# Side-chain changes in a minibinder for a DUF1269 protein

The target is a DUF1269 domain-containing protein from Curtobacterium.

Target sequence: MTTTFAYGPAEVFVAAYRGELPDTALLGALTDLIASDTVRLLDLLLITKAEDGSVRVREIDDVTPVAIPGSSGPVELEARGLTANDDIDEVADSLEPGTSAAIVVIEQLWAKALAERFTDSGSHLLWSTRVPAPALNELAAAAHIG

Starting binder sequence: SSYMEEAREEFHRNVRAVLRRPGRSEESERRLRRLVRRFDEVVEALPPDAEEELNLIALEFYSELFREAQ

Backbone model:
Amino acid sequence: MTTTFAYGPAEVFVAAYRGELPDTALLGALTDLIASDTVRLLDLLLITKAEDGSVRVREIDDVTPVAIPGSSGPVELEARGLTANDDIDEVADSLEPGTSAAIVVIEQLWAKALAERFTDSGSHLLWSTRVPAPALNELAAAAHIG
Amino acid sequence: SSYMEEAREEFHRNVRAVLRRPGRSEESERRLRRLVRRFDEVVEALPPDAEEELNLIALEFYSELFREAQ
């Protein structure tokens, strides 16, 4: 445990898969990422839309299933607000029946380290932003056609 | 079944990746080795066509592994 609770930038990934539960290959890939020590897993949520359209939510970091959006009484929700009920609802609405999505919330430890180095050098960060991969690749493709 | 064996080998590989991290206490190493044994027992006890049941159980094992890895 560090002496502070300062977090670096966090990113939310949403990955779709067939069926209700991920196979072990998906869980293994997440383990590899965590073991690389470049990210920290803040939350992992599985959202399933059944064939009849009903939605089940399962939060993995405490292994207590949540059958409907929102918290169950015995599960303490992460108070960070990173996986809000509105976000869960948006993901569920986008799912085809019979499919699921994993919501993965990761802290980017490398970006935290960069920000700390800026501060140590007497600089201050004015802003940062993310350029989505599709947008960047579309730009790159247009430059070649161009 | 090949699904069960592949799942077992994948879990073993992931535990080894965590064990390779420096600074792990002897107690943590014992917990991880016990986790592997328990996973093997589950795979051996399940019917060969119980893939969804394995995936459900594996969530608990991977949750424990994530906690040990962090």

All structures and outcomes here are computed predictions, and none has been measured.

## Trial 1

The template, meaning the best design so far, is at first the starting binder, which has no reliable placement on the target and so no contacts to assign. Would you expect E10N and N14M, in its first helix, to loosen its hold?

Prediction: Yes, the modelled hold loosens. Removing a negative charge and adding a nonpolar methionine leaves the binder unplaced, so contacts cannot explain the decline.

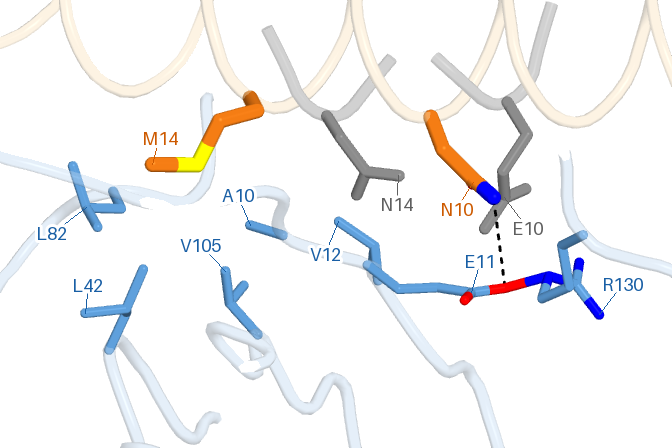
E10N and N14M near target V12, L42, L82 and R130, with old side chains gray, new ones orange and target residues blue. Dashes in these pictures mark polar contacts in a single prediction; the discussion ignores those that don't recur across predictions.

## Trial 2

N14Q lengthens an amide in the binder's first helix, and R67K exchanges positive side chains in its third. Does the pair hurt binding?

Prediction: Yes, it hurts predicted binding. Both changes are chemically mild, and no dependable complex emerges to suggest a cause.

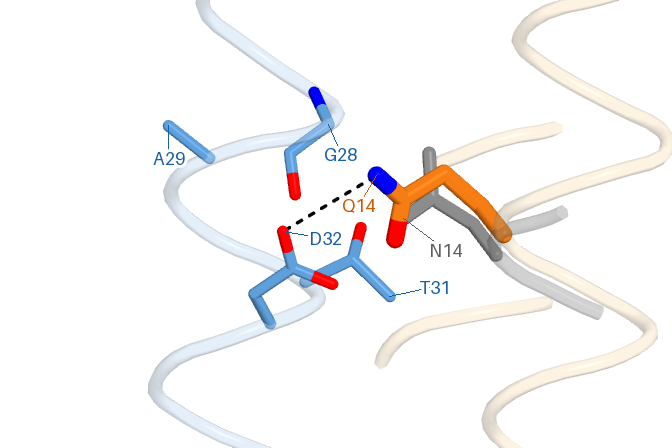
N14Q beside target G28, A29, T31 and D32.

## Trial 3

R67K now comes with Q70M, which makes the binder's last residue nonpolar. Relative to the template, would they raise or lower binding?

Prediction: They are expected to lower it. The binder's position stays uncertain, and R67K cannot be blamed, since it is not tested alone.

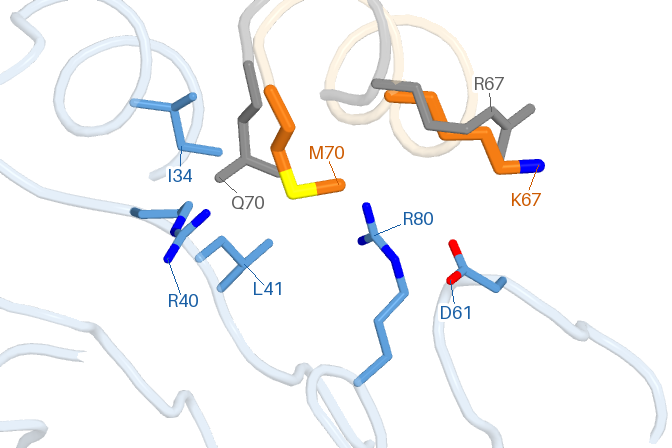
R67K and Q70M with target I34, R40, L41, D61 and R80.

## Trial 4

In the binder's third helix, L59E introduces a negative charge and Y62F removes a hydroxyl. How do they affect the thermodynamic favourability of binding?

Prediction: Computed favourability goes down, again without a settled placement. Losing a hydrophobic leucine may matter, but there are no contacts to support that reading.

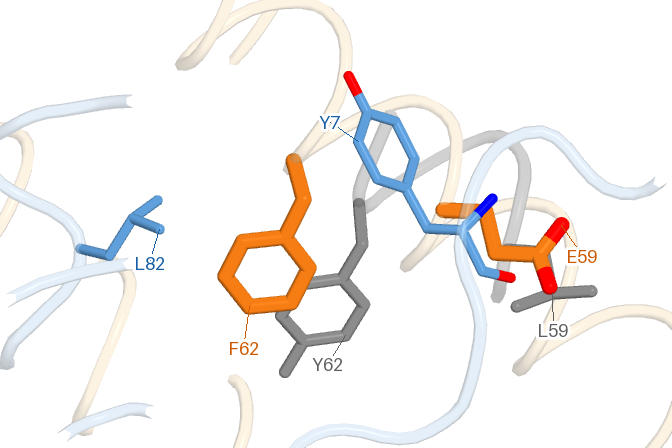
L59E and Y62F with target Y7 and L82.

## Trial 5

N14M and S63A replace polar residues with nonpolar ones in the binder's first and third helices. Would you expect them to loosen its hold?

Prediction: Yes, the hold is predicted to loosen. Extra hydrophobic surface at these positions does not give the binder a definite site.

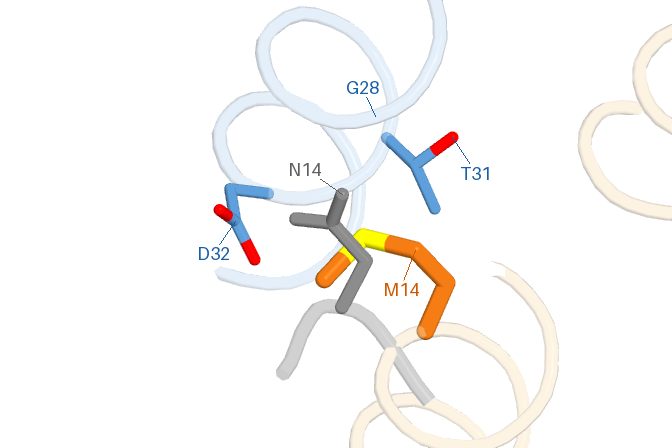
N14M near target G28, T31 and D32.

## Trial 6

N14M is paired with F66L, which trades an aromatic ring in the binder's third helix for a smaller aliphatic group. Does this hurt binding?

Prediction: Yes, modelled binding suffers. The binder remains unplaced, and the cause is unclear.

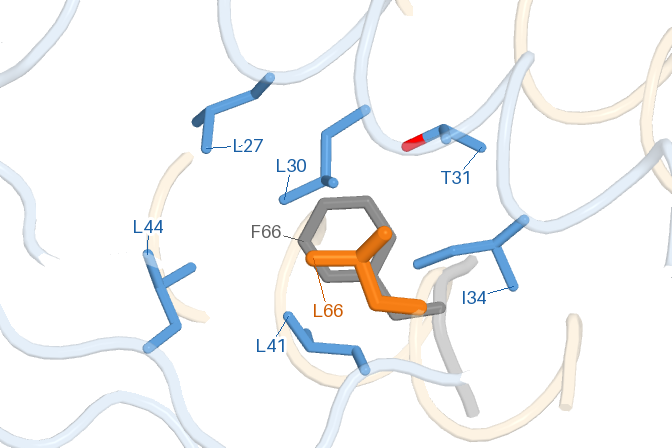
F66L among target L27, L30, T31, I34 and L41.

## Trial 7

F66I alone replaces the same binder ring with a β-branched side chain. Would it raise or lower binding relative to the template?

Prediction: It is expected to lower it. No trustworthy interface appears to explain why, and the starting binder remains the template.

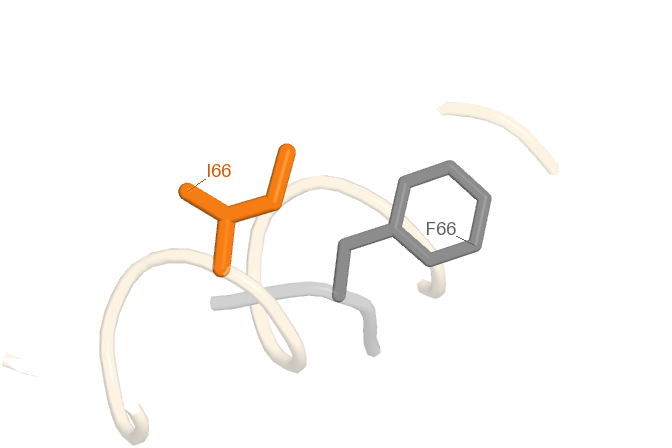
F66I, with no target residue close enough to be drawn.

## Trial 8

R21K keeps a positive charge in a binder loop, while R67N removes one from the third helix. Neither arginine has an assignable partner. How is the favourability of binding affected?

Prediction: Computed favourability goes up, and both changes enter the template. The binder now adopts a well-defined position, with its K21 resting against target A35 and forming a salt bridge to target D37. Binder N67 has no consistent partner here. The charge pair may help anchor the loop, but arginine can form salt bridges too, and neither change can be credited separately.

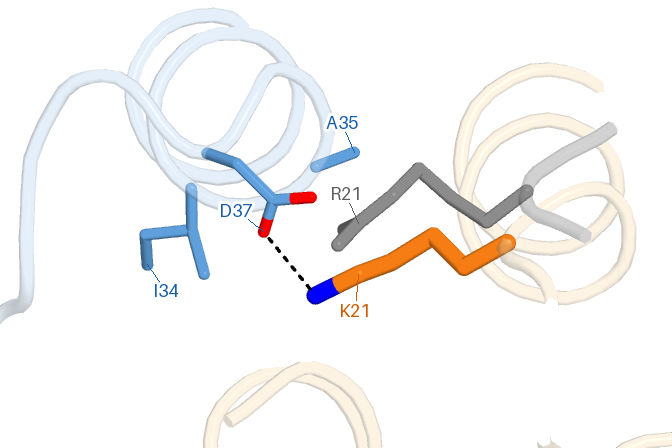
R21K beside target I34, A35 and D37.

## Trial 9

Binder N55 touches target L21, and binder F66 lies against target L27, L30, T31, I34 and L41. Would you expect N55L and F66L to loosen the hold?

Prediction: Yes, the predicted hold loosens greatly, and the binder loses its defined position. Leucine may fit the hydrophobic patch poorly at binder position 66, or position 55 may need a polar group. This trial cannot separate the two.

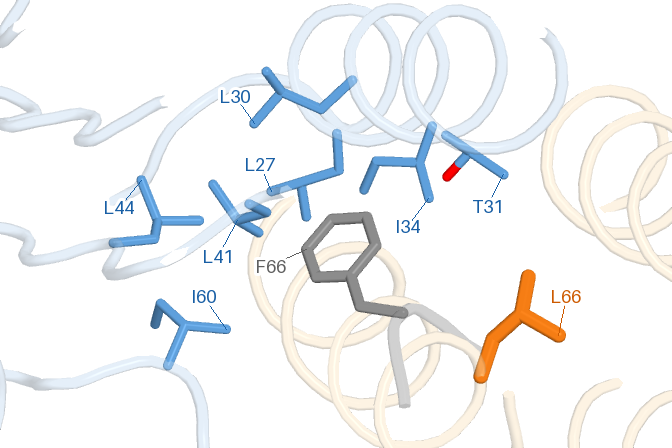
F66L overlaid on the template's pose, near target L27, L30, I34 and L41.

## Trial 10

Binder L65, in the third helix, leans on target T31. Does L65F hurt binding?

Prediction: Yes, it badly hurts modelled binding, and the placement becomes unreliable. A broad, rigid ring probably does not fit the space that leucine occupies.

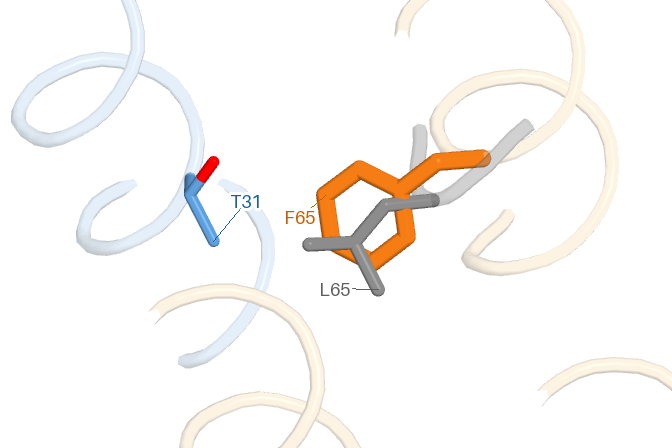
L65F next to target T31.

## Trial 11

Binder E10 hydrogen-bonds to target T24 and touches A25, while binder F66 covers the patch around target L27, I34 and L41. Would E10L with F66I raise or lower binding?

Prediction: They are expected to raise it, and both are carried forward. Binder L10 meets target T24, and binder I66 keeps only target I34 and L41. Elsewhere, binder Y3 gains a hydrogen bond to the backbone of target T24, binder A7 reaches that same threonine, and binder Y62 meets target T31.

The helices may seat better overall, although neither change is isolated. F66I alone is unfavourable in the starting binder, so either its effect depends on context or E10L outweighs it.

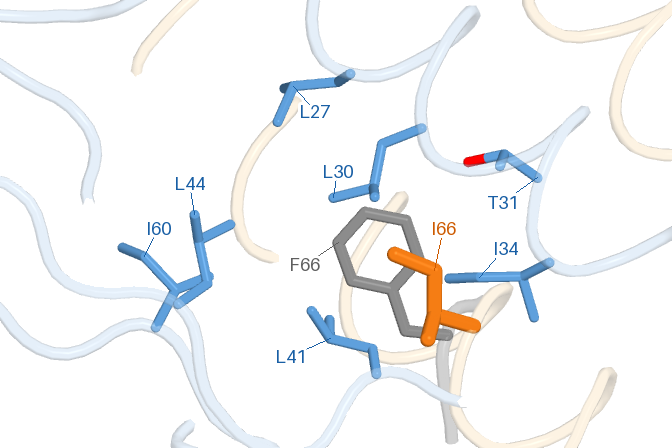
F66I among target L27, L30, T31, I34 and L41.

## Trial 12

Binder A7 touches target T24, and binder L59 nestles among target P22, L27, L46 and I60. How do A7G and L59R affect the favourability of binding?

Prediction: Computed favourability drops sharply, and no clear binding arrangement survives. Arginine would bring a charge into nonpolar surroundings, and glycine tends to destabilise helices, so either change could contribute.

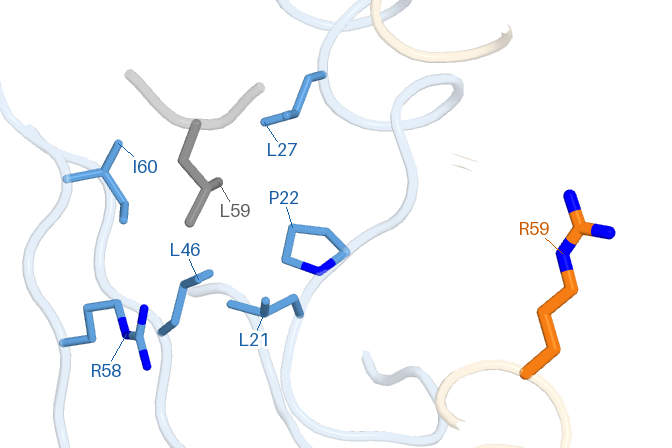
L59R overlaid on the template's pose, near target P22, L27, L46, R58 and I60.

## Trial 13

Binder N55, early in the third helix, now touches target L21 and D23. Would you expect N55K to loosen the hold?

Prediction: No, the modelled hold tightens, and K55 joins the template. It lies against target L21. Binder Y3 gains another hydrogen bond to target T24, while binder A7, L10 and Y62 lose touch with that residue.

Lysine may suit this spot because its hydrocarbon stem can cover a leucine while its charged tip stays in water. The acidic target D23 could also favour a positive charge nearby, though no salt bridge appears.

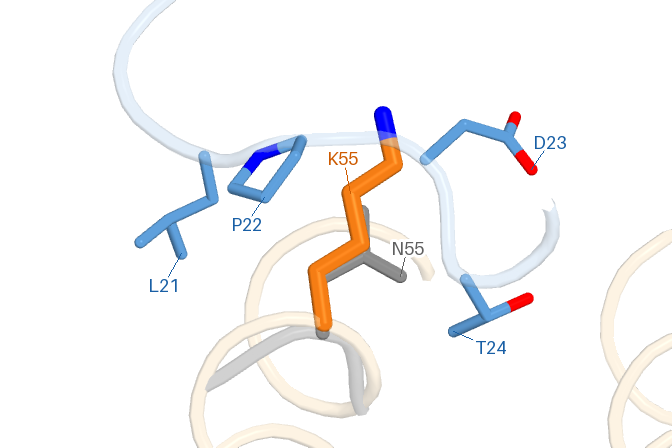
N55K beside target L21, P22, D23 and T24.

## Trial 14

Binder Y62 lies across L27, G28 and T31 of a target helix. Does Y62L hurt binding?

Prediction: Yes, predicted binding is much weaker. Leucine keeps target L27 and T31 but misses G28. Binder Y3 shifts its hydrogen bonding from target T24 to D23, and binder A7 and L10 pick up target T24 and A25, respectively. Glycine leaves a shallow hollow on a helix, which a flat ring probably covers better than leucine can.

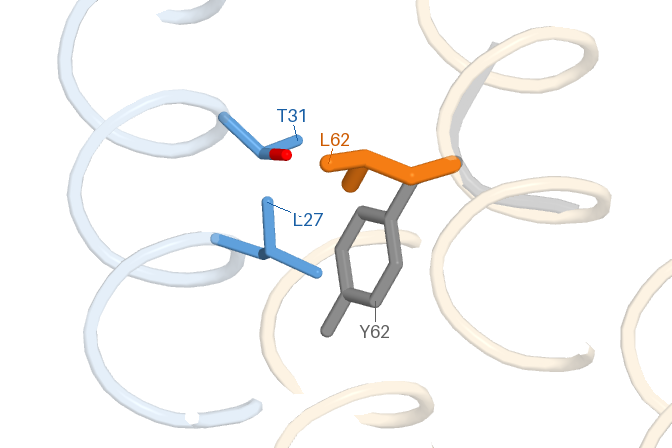
Y62L with target L27 and T31.

## Trial 15

Binder K21 touches target A35 and pairs with D37, while binder I66 sits against target I34 and L41. Relative to the template, would K21R and I66A raise or lower binding?

Prediction: They are expected to lower it greatly. Binder R21 keeps the salt bridge, but A66 only grazes target I34. Binder N14 and Q70 lose their packing against target T31 and R40, respectively, and new contacts, such as binder L59 with target I60, do not compensate. Lost hydrophobic bulk at position 66 seems the likelier cause, though it is not tested alone.

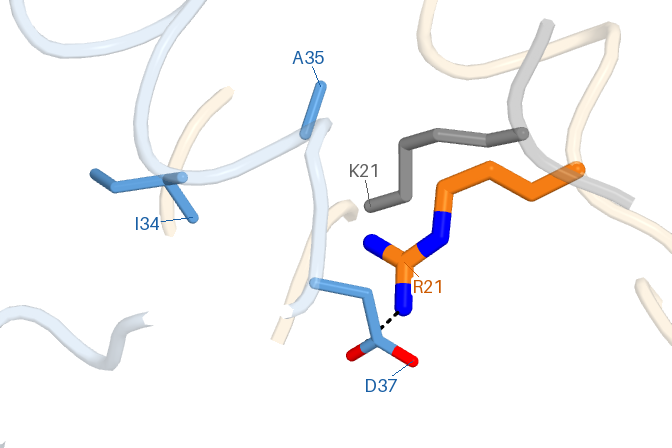
K21R beside target I34, A35 and D37.

## Trial 16

Binder L59 contacts target P22, L27 and L46. How does L59K affect the thermodynamic favourability of binding?

Prediction: Computed favourability goes down. Lysine touches target L46 and I60 but gives up P22 and L27, and binder Y3 loses its hydrogen bonds to target T24. This nonpolar cluster probably accommodates a charge poorly, which also fits the paired trials containing L59E and L59R.

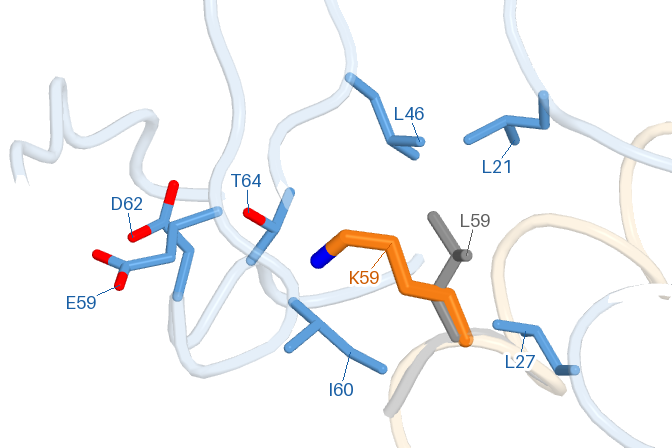
L59K among target L21, L27, L46 and I60.

## Trial 17

Binder K55 rests on target L21. Would you expect K55F, which puts an aromatic ring there, to loosen the hold?

Prediction: Yes, the predicted hold loosens severely, and the binder no longer docks reliably. A nonpolar neighbour does not guarantee that a ring will fit, and lysine's flexibility or charge may be needed here.

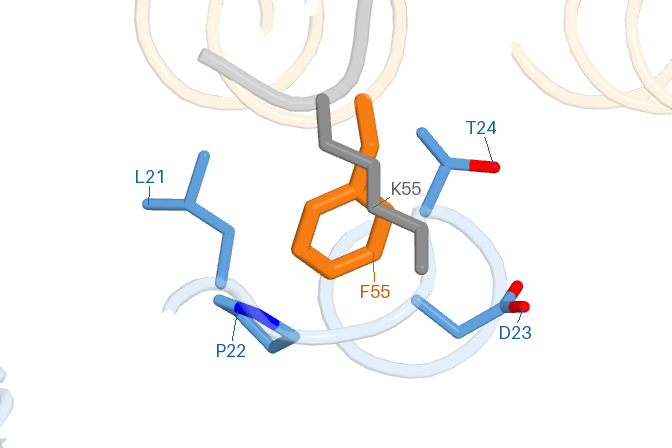
K55F overlaid on the template's pose, near target L21, P22, D23 and T24.

## Trial 18

K55V replaces the same binder lysine, next to target L21, with a short, branched side chain. Does it hurt binding?

Prediction: Yes, modelled binding falls steeply and the placement is lost. Since small and large hydrophobic residues both fare badly, polarity probably matters more than size here. Valine's low helix propensity may add to the cost.

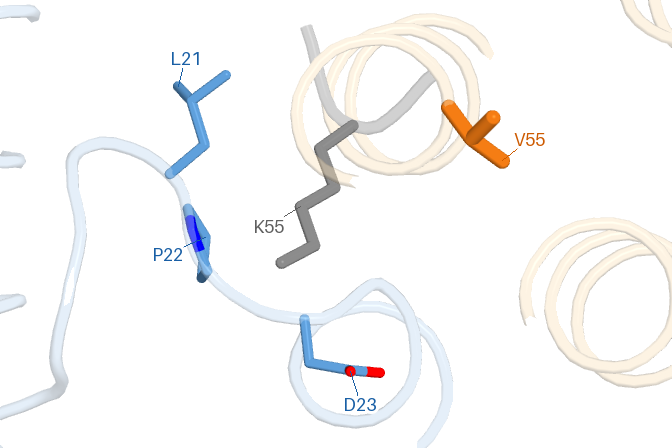
K55V overlaid on the template's pose, near target L21, P22 and D23.

## Trial 19

Binder N14 touches target G28 and T31 and hydrogen-bonds to the G28 backbone and to target D32. Binder E64 has no lasting target contact. Would N14Q with E64I raise or lower binding?

Prediction: They are expected to lower it by a wide margin, leaving no dependable interface. Glutamine's extra methylene may misalign the hydrogen bonds, while isoleucine may disturb the binder's own surface. Their separate effects are unknown.

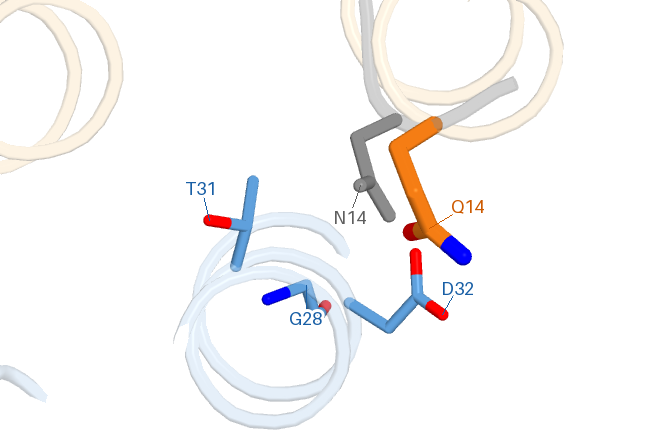
N14Q overlaid on the template's pose, near target G28, T31 and D32.

## What this target wants from a binder

The best design overall comes from trial 13 and carries E10L, R21K, N55K, F66I and R67N. Its predicted binding is far better than the starting binder's, and its interface is modelled with confidence.

Final binder sequence: SSYMEEARELFHRNVRAVLRKPGRSEESERRLRRLVRRFDEVVEALPPDAEEELKLIALEFYSELINEAQ

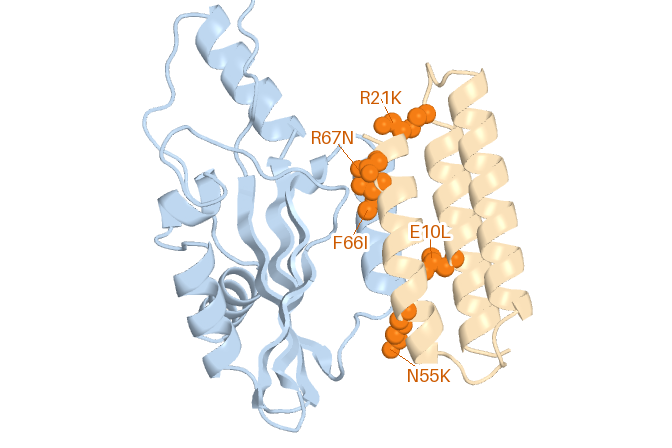
The final complex, with the target pale blue, the binder pale orange and side chains that differ from the start as orange spheres.

The predictions favour a hydrophobic face on the binder's third helix. Leucine at 59 meets target P22, L27 and L46, and tyrosine at 62 covers target L27, G28 and T31. Leucine at 65 rests on target T31, and a bulky nonpolar residue at 66, here isoleucine, reaches target I34 and L41. At the edge of this face, binder K55 and L56 touch target L21, with lysine the best residue tried at 55.

Polar contacts surround that core. Binder Y3 hydrogen-bonds to target T24, and binder N14 to target G28 and D32. Binder K21 supplies a positive charge for target D37, while binder N67 and Q70 bond to the backbones of target D62 and L41, respectively. None of these binder positions is changed alone, so their individual worth is less certain.

The predictions disfavour a charge at binder position 59, hydrophobic residues at 55, leucine in place of the ring at 62 and phenylalanine at 65. On the weaker evidence of paired changes, they also favour keeping asparagine at 14 and avoiding alanine at 66.